The target is the ribosome-associated translation inhibitor RaiA from Chitinophagaceae.

Target sequence: MKVNLKCLRFSPKEHLKEFVTEKVSKLERFDDKIISAEVTLSIQDGKHVDNKACDIRLVVPGNDLIVKKAATSFEAAILDNVETLQNLLNRKREKAVH

Starting antibody Fv, with its heavy (H:) and light (L:) chains each numbered sequentially: VH: QVQLVQSGAEVKKPGSSVKVSCKASGGTLRNYDISWVRQAPGQGLEWMGWIIPAYRLTNYAQKFQGRVIITADESSNTAYMELNSLKSEDTAVYYCAKDRNNYDSSSSDDSNFYLDIWGQGTMVTVSS VL: DIVLTQTPLSLPVSLGDQASISCRSSQSLENEYGENQLHWYLQKPGQSPKLLIYKASNRASGVPDRFSGSGSGTDFTLKISRVEAEDLGVYFCSQDQGITPVTFGAGTKLELK

A model of the two together, with the target as the first chain:
């Protein structure tokens, strides 16, 4: 699975790039047919403490899975999105069994 | 070679709105951040806001928050700036400009936030 | 907002003179990669601004080498080694850190004595 990272109007530190790759790549454990993950990080306009946004689009056979979260840090938003995607992948597998 | 061509001059009454267009040629609008900058007669440059057309993400100067709307239409390769509730102090030349910002997925290390191509400007006159 | 203070506001010169324009920022413009996000634009009479120098010291394409930029952090300078008639106009410094509001200096008018 290829992990593509885009940061809108900022440059991520190396540890953040590594964090994204590490956490998002683990989604392969839940579905071996994932083609790629398109991760977009942005900082929303200034007044909110929860202004670190993470959008993840998983490219899978069928309909892509899309999750969006904002949090006080990118790491928190990424972890929340990864958890949500794990749940969605499990629900998709359960539907396919039926 | 990228060019930005703006709509023509406009004369407006106080309280009305103006919508200035900025058409990209020689390039694809979604690949650029577009800023809007104005200049009152005899005055300096004042940033109004930018848009990232590919993500429809905008950022507005606080002075214009609530009065300015910046949009982009990928099908016409055109960005727009709308300024509402016009006053005489809004009389200015309005410029669009693009930066060299790069959204390469494998490398986002370069911070190329400078305006390398400017439109010709659109004069907007607000008079009673 | 980051305030950029340009000095002087008017710079009378004779052709062939060296010219120097200062831009001071209310806070450091250096990012975590050591890049100073300070840019210079020239607006000739009746024209749109044009990019002259980006990231403090890099000349834009087509800019003659008589133009040079220097400085870091909060203090920046634009120099013209020998002023030519085509260099007359208003010079603006500008900063863009990505997310925070973009700002411009008030401008320096380079004009003949």
């Amino acid at each position: 699975m290829k992990v593509n990272l885009k940061c809108l109007r900022f440059s991520p530190k190396e540890h953040l790039k590594e964090f994204v790759t590490e956490k998002v790549s683990k989604l392969e454990r839940f579905d071996d047919k994932i083609i790629s993950a398109e991760v977009t990080l942005s900082i929303q306009d200034g007044k909110h403490v929860d202004n670190k946004a993470c959008d993840i689009r998983l490219v899978v056979p069928g309909n892509d899975l899309i999750v969006k979260k904002a949090a006080t840090s990118f790491e928190a938003a990424i972890l929340d999105n990864v958890e949500t995607l794990q749940n969605l992948l499990n629900r998709k597998r359960e539907k396919a069994v039926h | 070679q990228v060019q930005l061509v703006q709509s023509g001059a406009e004369v407006k009454k106080p309280g009305s709105s103006v919508k200035v267009s900025c058409k990209a040629s020689g390039g694809t609008l979604r690949n650029y951040d577009i800023s809007w900058v104005r200049q009152a007669p005899g005055q300096g440059l004042e940033w109004m806001g930018w848009i990232i057309p590919a993500y429809r993400l905008t950022n507005y100067a606080q002075k214009f928050q609530g009065r300015v709307i910046i949009t982009a239409d990928e099908s016409s390769n055109t960005a727009y700036m709308e300024l509402n509730s016009l006053k005489s102090e809004d009389t200015a030349v309005y410029y669009c400009a693009k930066d060299r910002n790069n959204y390469d997925s494998s490398s986002s290390d370069d911070s190329n936030f400078y305006l390398d191509i400017w439109g010709q400007g659109t004069m907007v006159t607000v008079s009673s | 907002d980051i305030v950029l203070t340009q000095t002087p506001l008017s710079l009378p010169v004779s052709l062939g003179d060296q010219a120097s324009i200062s831009c001071r920022s209310s806070q450091s413009l250096e990012n975590e990669y050591g890049e100073n996000q300070l840019h210079w634009y020239l607006q000739k009479p009746g024209q749109s601004p044009k990019l002259l120098i980006y990231k403090a010291s890099n000349r834009a394409s087509g800019v003659p080498d008589r133009f040079s930029g220097s400085g870091s952090g909060t203090d920046f300078t634009l120099k013209i080694s020998r002023v030519e008639a085509e260099d007359l106009g208003v010079y603006f410094c500008s900063q863009d850190q990505g997310i925070t509001p973009v700002t411009f200096g008030a401008g320096t008018k380079l004009e003949l004595k």

All structures and binding effects described here are computed predictions and should not be mistaken for laboratory measurements.

The first variant swaps S to W at position 106 of the heavy chain, in CDR-H3, where the serine only grazes the target's L5 (target residues carry no prefix). Of the two, the starting design and the variant, the better predicted binder is the variant, which becomes the incumbent, the best design so far. H:W106 lies against N4, K6 and E38, and H:Y103 gains contact with K6, although L:E32 loses K13. The broad indole ring probably helps by covering a stretch of the target's strands that serine is too small to span.

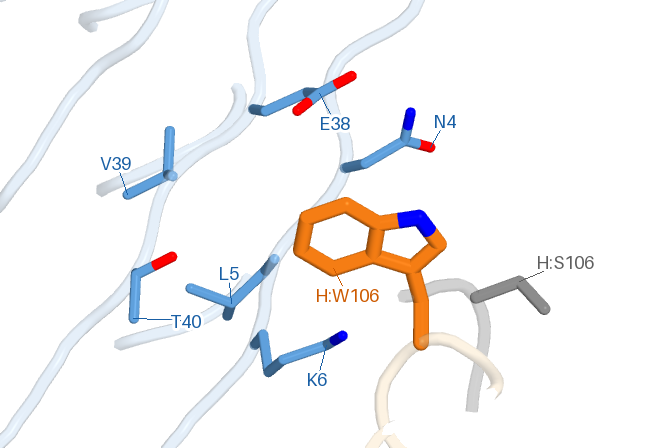
S to W at H:106 near N4, K6 and E38, with the old binder laid onto the new pose, the old side chain gray, the new one orange and the target's residues blue. In every panel, a dashed line is a polar contact in that particular model; the text goes by what most predictions agree on, which may be fewer bonds.

Next come three swaps together: N to E at position 101 and W to Y at position 106 of the heavy chain, and D to Q at position 96 of the light chain. H:N101 brushes R9, H:W106 covers the strands, and L:D96 forms a salt bridge with R9. The predicted effect on binding, judged against the incumbent, is a large reduction. The variant cannot be placed reliably on the target, so there are no new contacts to read. Shrinking the ring and removing a charged partner of R9 are both plausible costs, but they cannot be separated from each other or from the added glutamate.

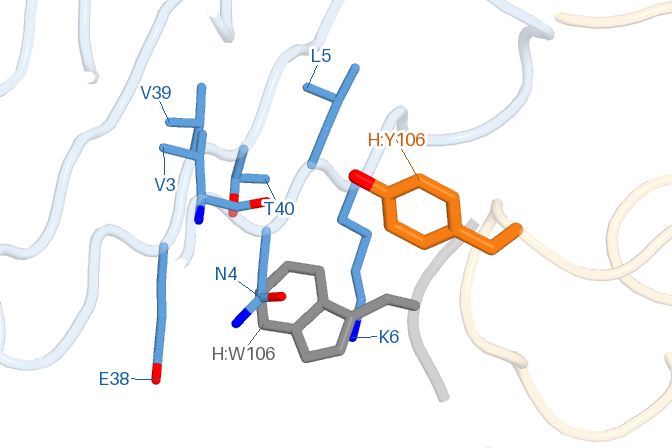
W to Y at H:106 near N4, K6 and E38, with the variant laid onto the earlier design's pose.

In CDR-H1, a variant swaps D to A at position 33, where the aspartate makes another salt bridge with R9. Carrying this swap, the binder is improved in predicted binding and becomes the incumbent. H:A33 hardly reaches R9, and H:I52 eases away from L8. However, H:Y103 now hydrogen-bonds to the backbone of R9, H:F113 meets F10, and L:E32 recovers K13. With H:D99 and L:D96 already pairing with the arginine, the extra carboxylate may cost more to bury than it returns, and removing it may let the neighbors settle.

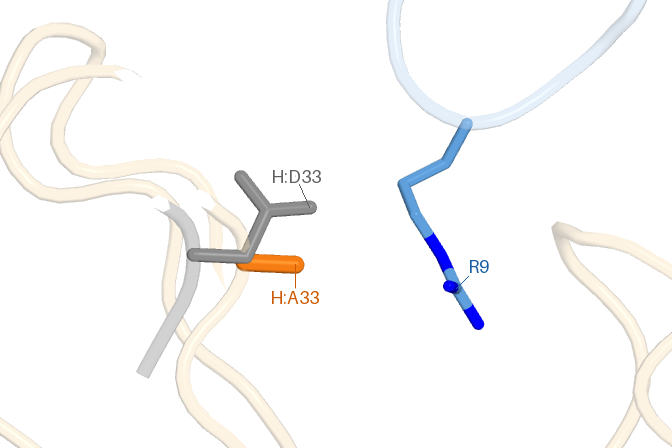
D to A at H:33, beside the target's R9.

Back in CDR-H3, the swap is Y to D at position 103. This tyrosine rests against K6, L8 and R9, and hydrogen-bonds through its own backbone to K6 and through its side chain to the backbone of R9. The swap is predicted to destabilize the complex severely. H:D103 retains only contact with L8, and the binder's hold on F10, P12 and K13 loosens too. A new salt bridge from H:D104 to K6 and contact between H:I52 and R9 do not make up for it. A short, charged side chain seems a poor substitute for a ring lying along the nonpolar parts of these residues.

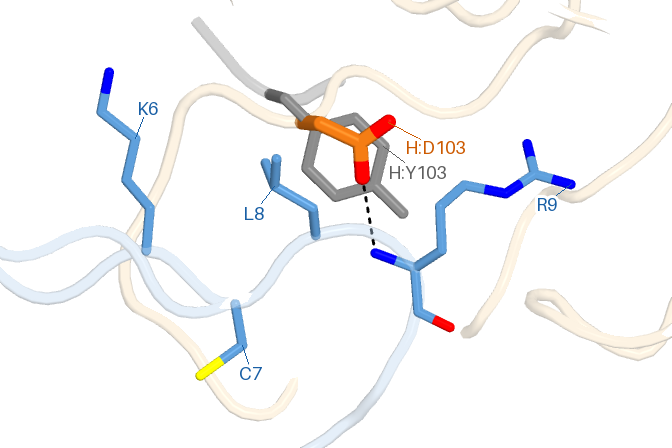
Y to D at H:103, with the target's K6, C7, L8 and R9.

Another variant combines heavy-chain swaps of Y to F at position 55, Y to F at position 103 and S to G at position 105. H:Y55, in CDR-H2, hydrogen-bonds to K6 and touches L8 and T40, H:Y103 spans K6 to R9, and H:S105 skims K6. Between the incumbent and this variant, the better predicted binder is the incumbent, by a wide margin. H:F55 sits against K6 and L8 but loses the hydrogen bond and T40. H:F103 loses its bond to the R9 backbone and its packing against K6, while H:G105 still only skims K6. The missing hydroxyls are likely culprits, though glycine could also loosen the loop.

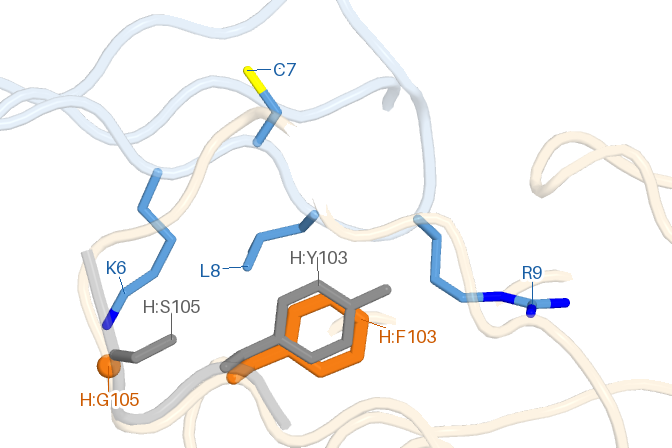
Y to F at H:103 and S to G at H:105, with the target's K6, C7, L8 and R9.

Further along CDR-H3, the swap is F to W at position 113, where the phenylalanine leans on R9 and F10. Judged against the incumbent, the predicted effect on binding is about neutral, so the phenylalanine stays. H:W113 touches the same residues, while L:Y33 loses contact with S11. There appears to be room for a larger ring here, but nothing new for it to reach.

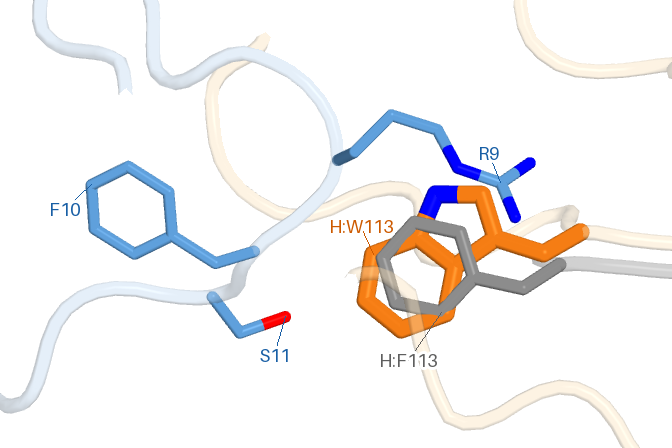
F to W at H:113, with the target's R9, F10 and S11.

The next variant swaps D to I at position 99 of the heavy chain, along with I to G at position 99 and V to G at position 102 of the light chain. H:D99 forms a salt bridge with R9. In CDR-L3, L:I99 makes a backbone-to-backbone hydrogen bond with R9 and nestles against F10 and I43, while L:V102 grazes R9. With these swaps, the binder is badly impaired in predicted binding. H:I99 scarcely meets R9, L:G99 keeps only the backbone bond, and L:G102 has no lasting contact. The loss of charge pairing and the loss of hydrophobic packing probably both matter, but their shares are unknown.

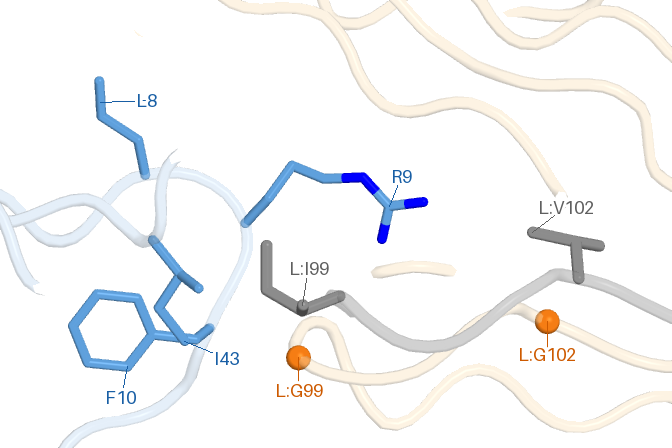
I to G at L:99 and V to G at L:102, with the target's L8, R9, F10 and I43.

Now Y to F at position 103 of the heavy chain is tried alone, removing just the hydroxyl from the tyrosine that spans K6 to R9. The swap is predicted to destabilize the complex. H:F103 keeps the backbone bond to K6 and still lies on L8 and R9, but the bond to the R9 backbone and the packing on K6 are gone. The hydroxyl therefore seems to earn its place. The drop is smaller than in the earlier triple swap, suggesting that the changes at H:55, H:105 or both added to that loss.

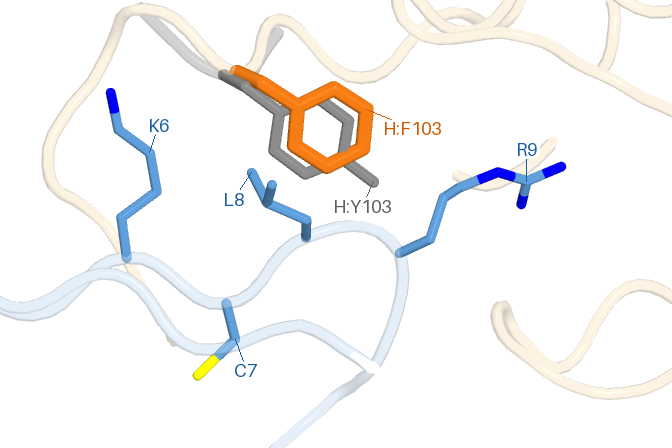
Y to F at H:103, with the target's K6, C7, L8 and R9.

In CDR-L1, a variant swaps Y to W at position 33, where the tyrosine touches S11 and hydrogen-bonds to the backbone of P12. Of the incumbent and the variant, neither is clearly the better predicted binder, and the tyrosine is kept. L:W33 gives up the hydrogen bond and makes only glancing contact with S11, P12, E14 and K17. Either that bond is worth little or the wider, lighter contact offsets it.

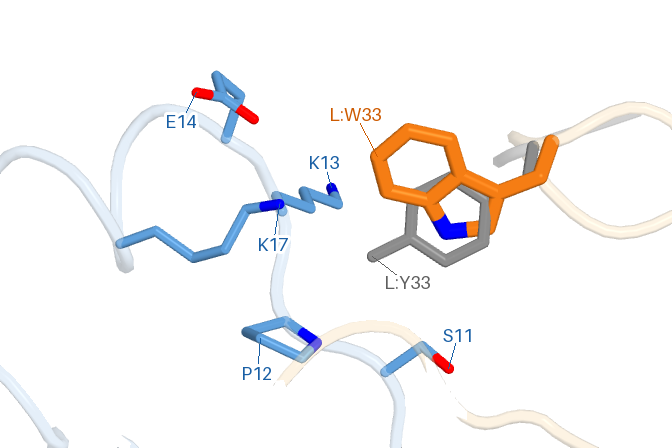
Y to W at L:33, with the target's S11 through E14 and K17.

Another combination swaps I to L at position 52 and W to S at position 106 of the heavy chain, and D to N at position 96 of the light chain. H:I52 brushes L8 and R9, H:W106 by now covers N4, L5, K6, E38 and V39, and L:D96 pairs with R9. The effect on predicted binding, relative to the incumbent, is a reduction. H:L52 sits more snugly on L8 and R9, but H:S106 only grazes N4 and L:N96 only grazes R9. The pose shifts: H:R100 and H:N102 pick up R9 and L8, H:Y103 trades L8 and its backbone bond to K6 for L5, and H:Y60 loses a backbone bond to D45. Given the first variant, losing the tryptophan likely explains part of the drop, and the lost salt bridge may contribute.

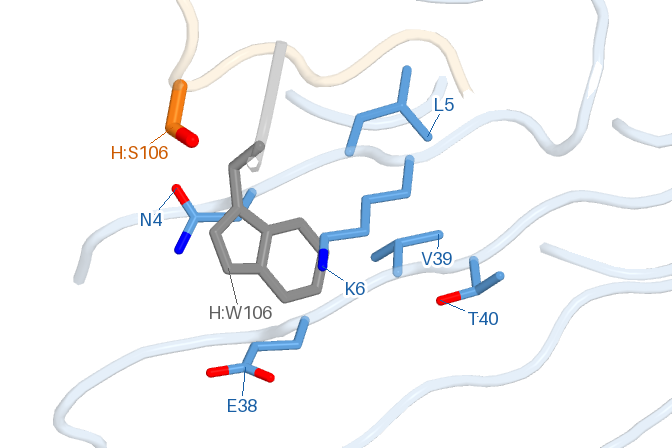
W to S at H:106, with the target's N4 through K6 and E38 through T40.

The heavy chain next takes Y to N at position 103, replacing the ring that lies on K6, L8 and R9 with a small amide. Carrying this swap, the binder is impaired in predicted binding. H:N103 still hydrogen-bonds to the backbone of R9, but the packing and the backbone bond to K6 disappear. As with aspartate, H:D104 pairs with K6 and H:I52 meets R9. This result complements the phenylalanine one, since the hydrogen bond without the ring also appears insufficient.

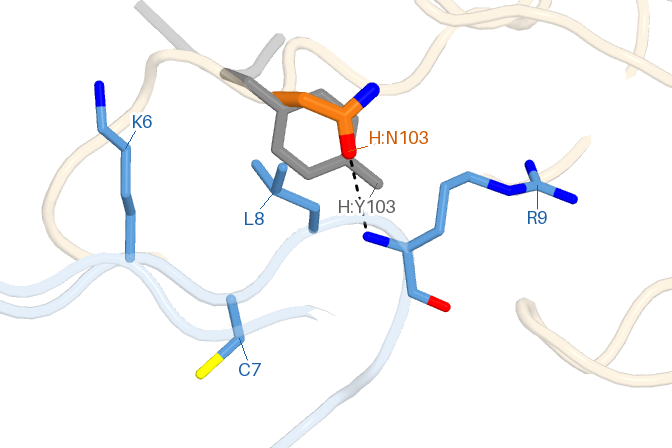
Y to N at H:103, with the target's K6, C7, L8 and R9.

In CDR-L1, the swap is E to Y at position 32, where the glutamate rests against K13. The swap is predicted to leave the stability of the complex essentially unchanged, and it is not carried forward. L:Y32 keeps the contact and adds a hydrogen bond to K13. The contacts do not explain why this brings no gain, though a bond to a flexible surface lysine is often worth little.

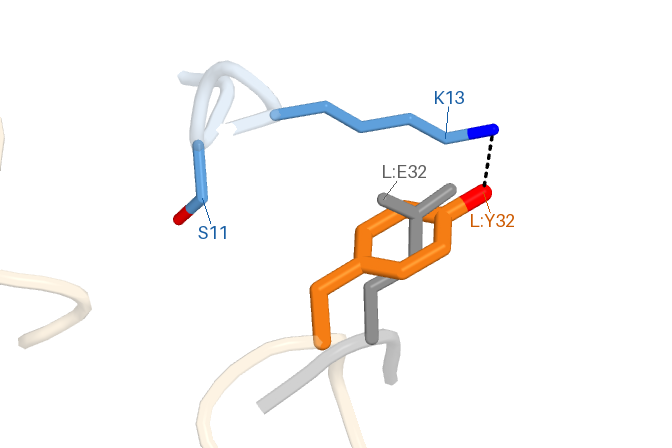
E to Y at L:32, with the target's S11 and K13.

A further variant swaps Y to L at position 103 of the heavy chain, putting a branched hydrocarbon where the tyrosine both packs along K6 to R9 and bonds to the R9 backbone. Of the two designs, the incumbent is expected to bind better. H:L103 keeps the backbone bond to K6 and the contact with L8, but no longer reaches R9. Hydrophobicity alone does not seem enough. Taken together, the four replacements suggest that this site needs tyrosine's combination of a long, flat surface and a polar tip.

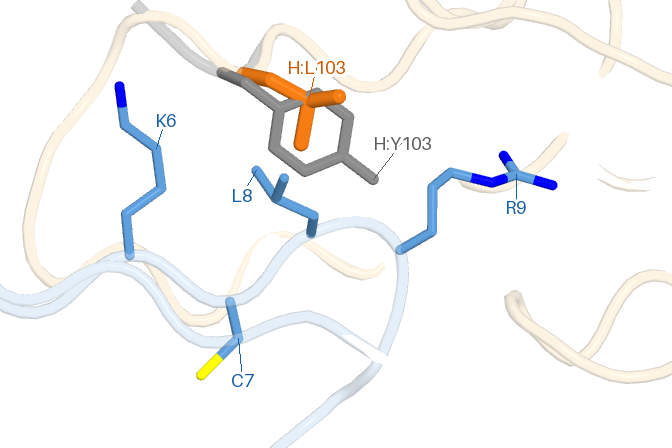
Y to L at H:103, with the target's K6, C7, L8 and R9.

Three heavy-chain swaps follow together: N to H at position 59 in CDR-H2, and D to S at position 104 and D to M at position 110 in CDR-H3. The old residues make only faint contact, with D45, K6 and S11 respectively. Judged against the incumbent, the predicted effect on binding is an improvement, and this variant takes over with all three swaps. H:H59 hydrogen-bonds to the backbone of I43 and lies against D45, while H:S104 merely brushes K6 and H:M110 makes no consistent contact. The histidine offers the most visible explanation, but shedding two negative charges from CDR-H3 could also matter, so no single swap can claim the gain.

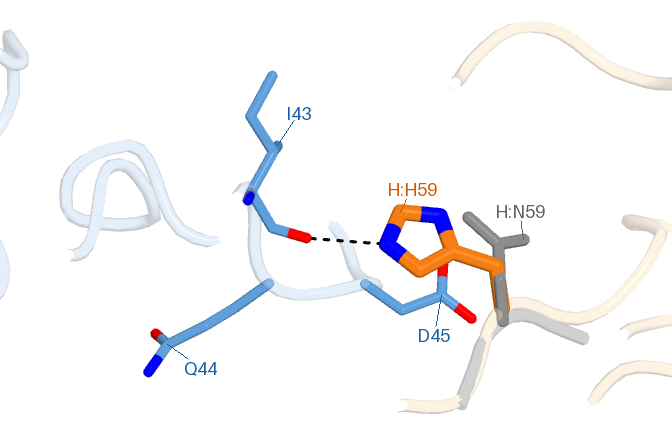
N to H at H:59, with the target's I43, Q44 and D45.

In CDR-H2, a variant swaps Y to L at position 55, where the tyrosine hydrogen-bonds to K6 and rests on L8. With this swap, the binder is severely impaired in predicted binding relative to the incumbent. No dependable pose emerges, so the new contacts are unknown. Leucine has neither the ring nor the hydroxyl, and the result suggests that this tyrosine helps anchor the binder along K6 and L8.

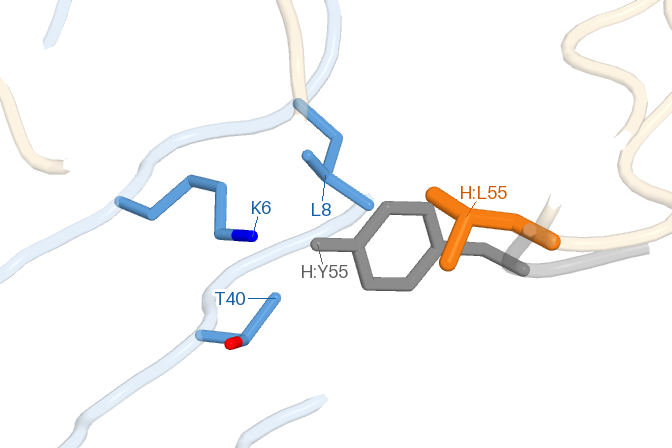
Y to L at H:55, with the target's K6, L8 and T40.

The best design overall carries five heavy-chain swaps: D to A at position 33, N to H at position 59, D to S at position 104, S to W at position 106 and D to M at position 110. Its light chain is unchanged. It has a confidently modelled interface and is predicted to bind far better than the starting design.

Final sequence: VH: QVQLVQSGAEVKKPGSSVKVSCKASGGTLRNYAISWVRQAPGQGLEWMGWIIPAYRLTHYAQKFQGRVIITADESSNTAYMELNSLKSEDTAVYYCAKDRNNYSSWSSDMSNFYLDIWGQGTMVTVSS VL: DIVLTQTPLSLPVSLGDQASISCRSSQSLENEYGENQLHWYLQKPGQSPKLLIYKASNRASGVPDRFSGSGSGTDFTLKISRVEAEDLGVYFCSQDQGITPVTFGAGTKLELK

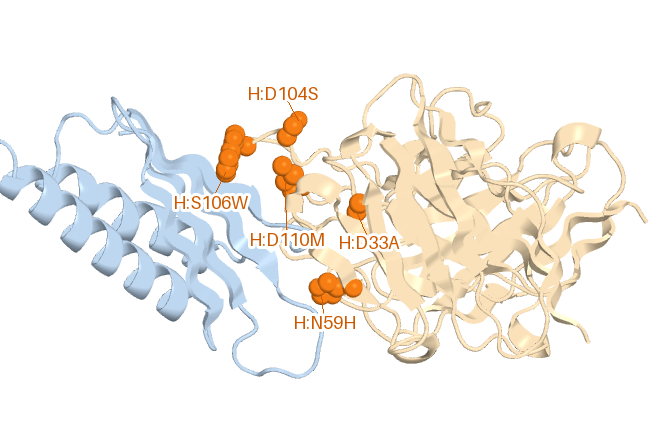
The whole final complex, with the target pale blue, the binder pale orange and the side chains that differ from the start as orange spheres.

The predictions favor a binder that surrounds the target's R9 and extends along the neighboring strand. Around R9, the best design keeps aspartates at H:99 and L:96, aromatic rings at H:50 and H:113, and an isoleucine at L:99 that also reaches I43. Every variant that removes either aspartate fares worse, though always alongside other swaps. More acid is not necessarily better, since alanine is preferred to aspartate at H:33.

Along K6 and L8, the predictions favor tyrosines at H:103 and H:55, which supply both packing and hydrogen bonds, and a tryptophan at H:106 to cover the strands around N4 and E38. Histidine at H:59 appears to suit I43 and D45, with the caveat that it arrives together with the swaps at H:104 and H:110. Larger aromatics at H:113, L:32 and L:33 are tolerated but bring no predicted gain. The main things to avoid are replacing either heavy-chain tyrosine with a side chain that lacks its ring or its hydroxyl, and stripping charge and packing from around R9 at the same time.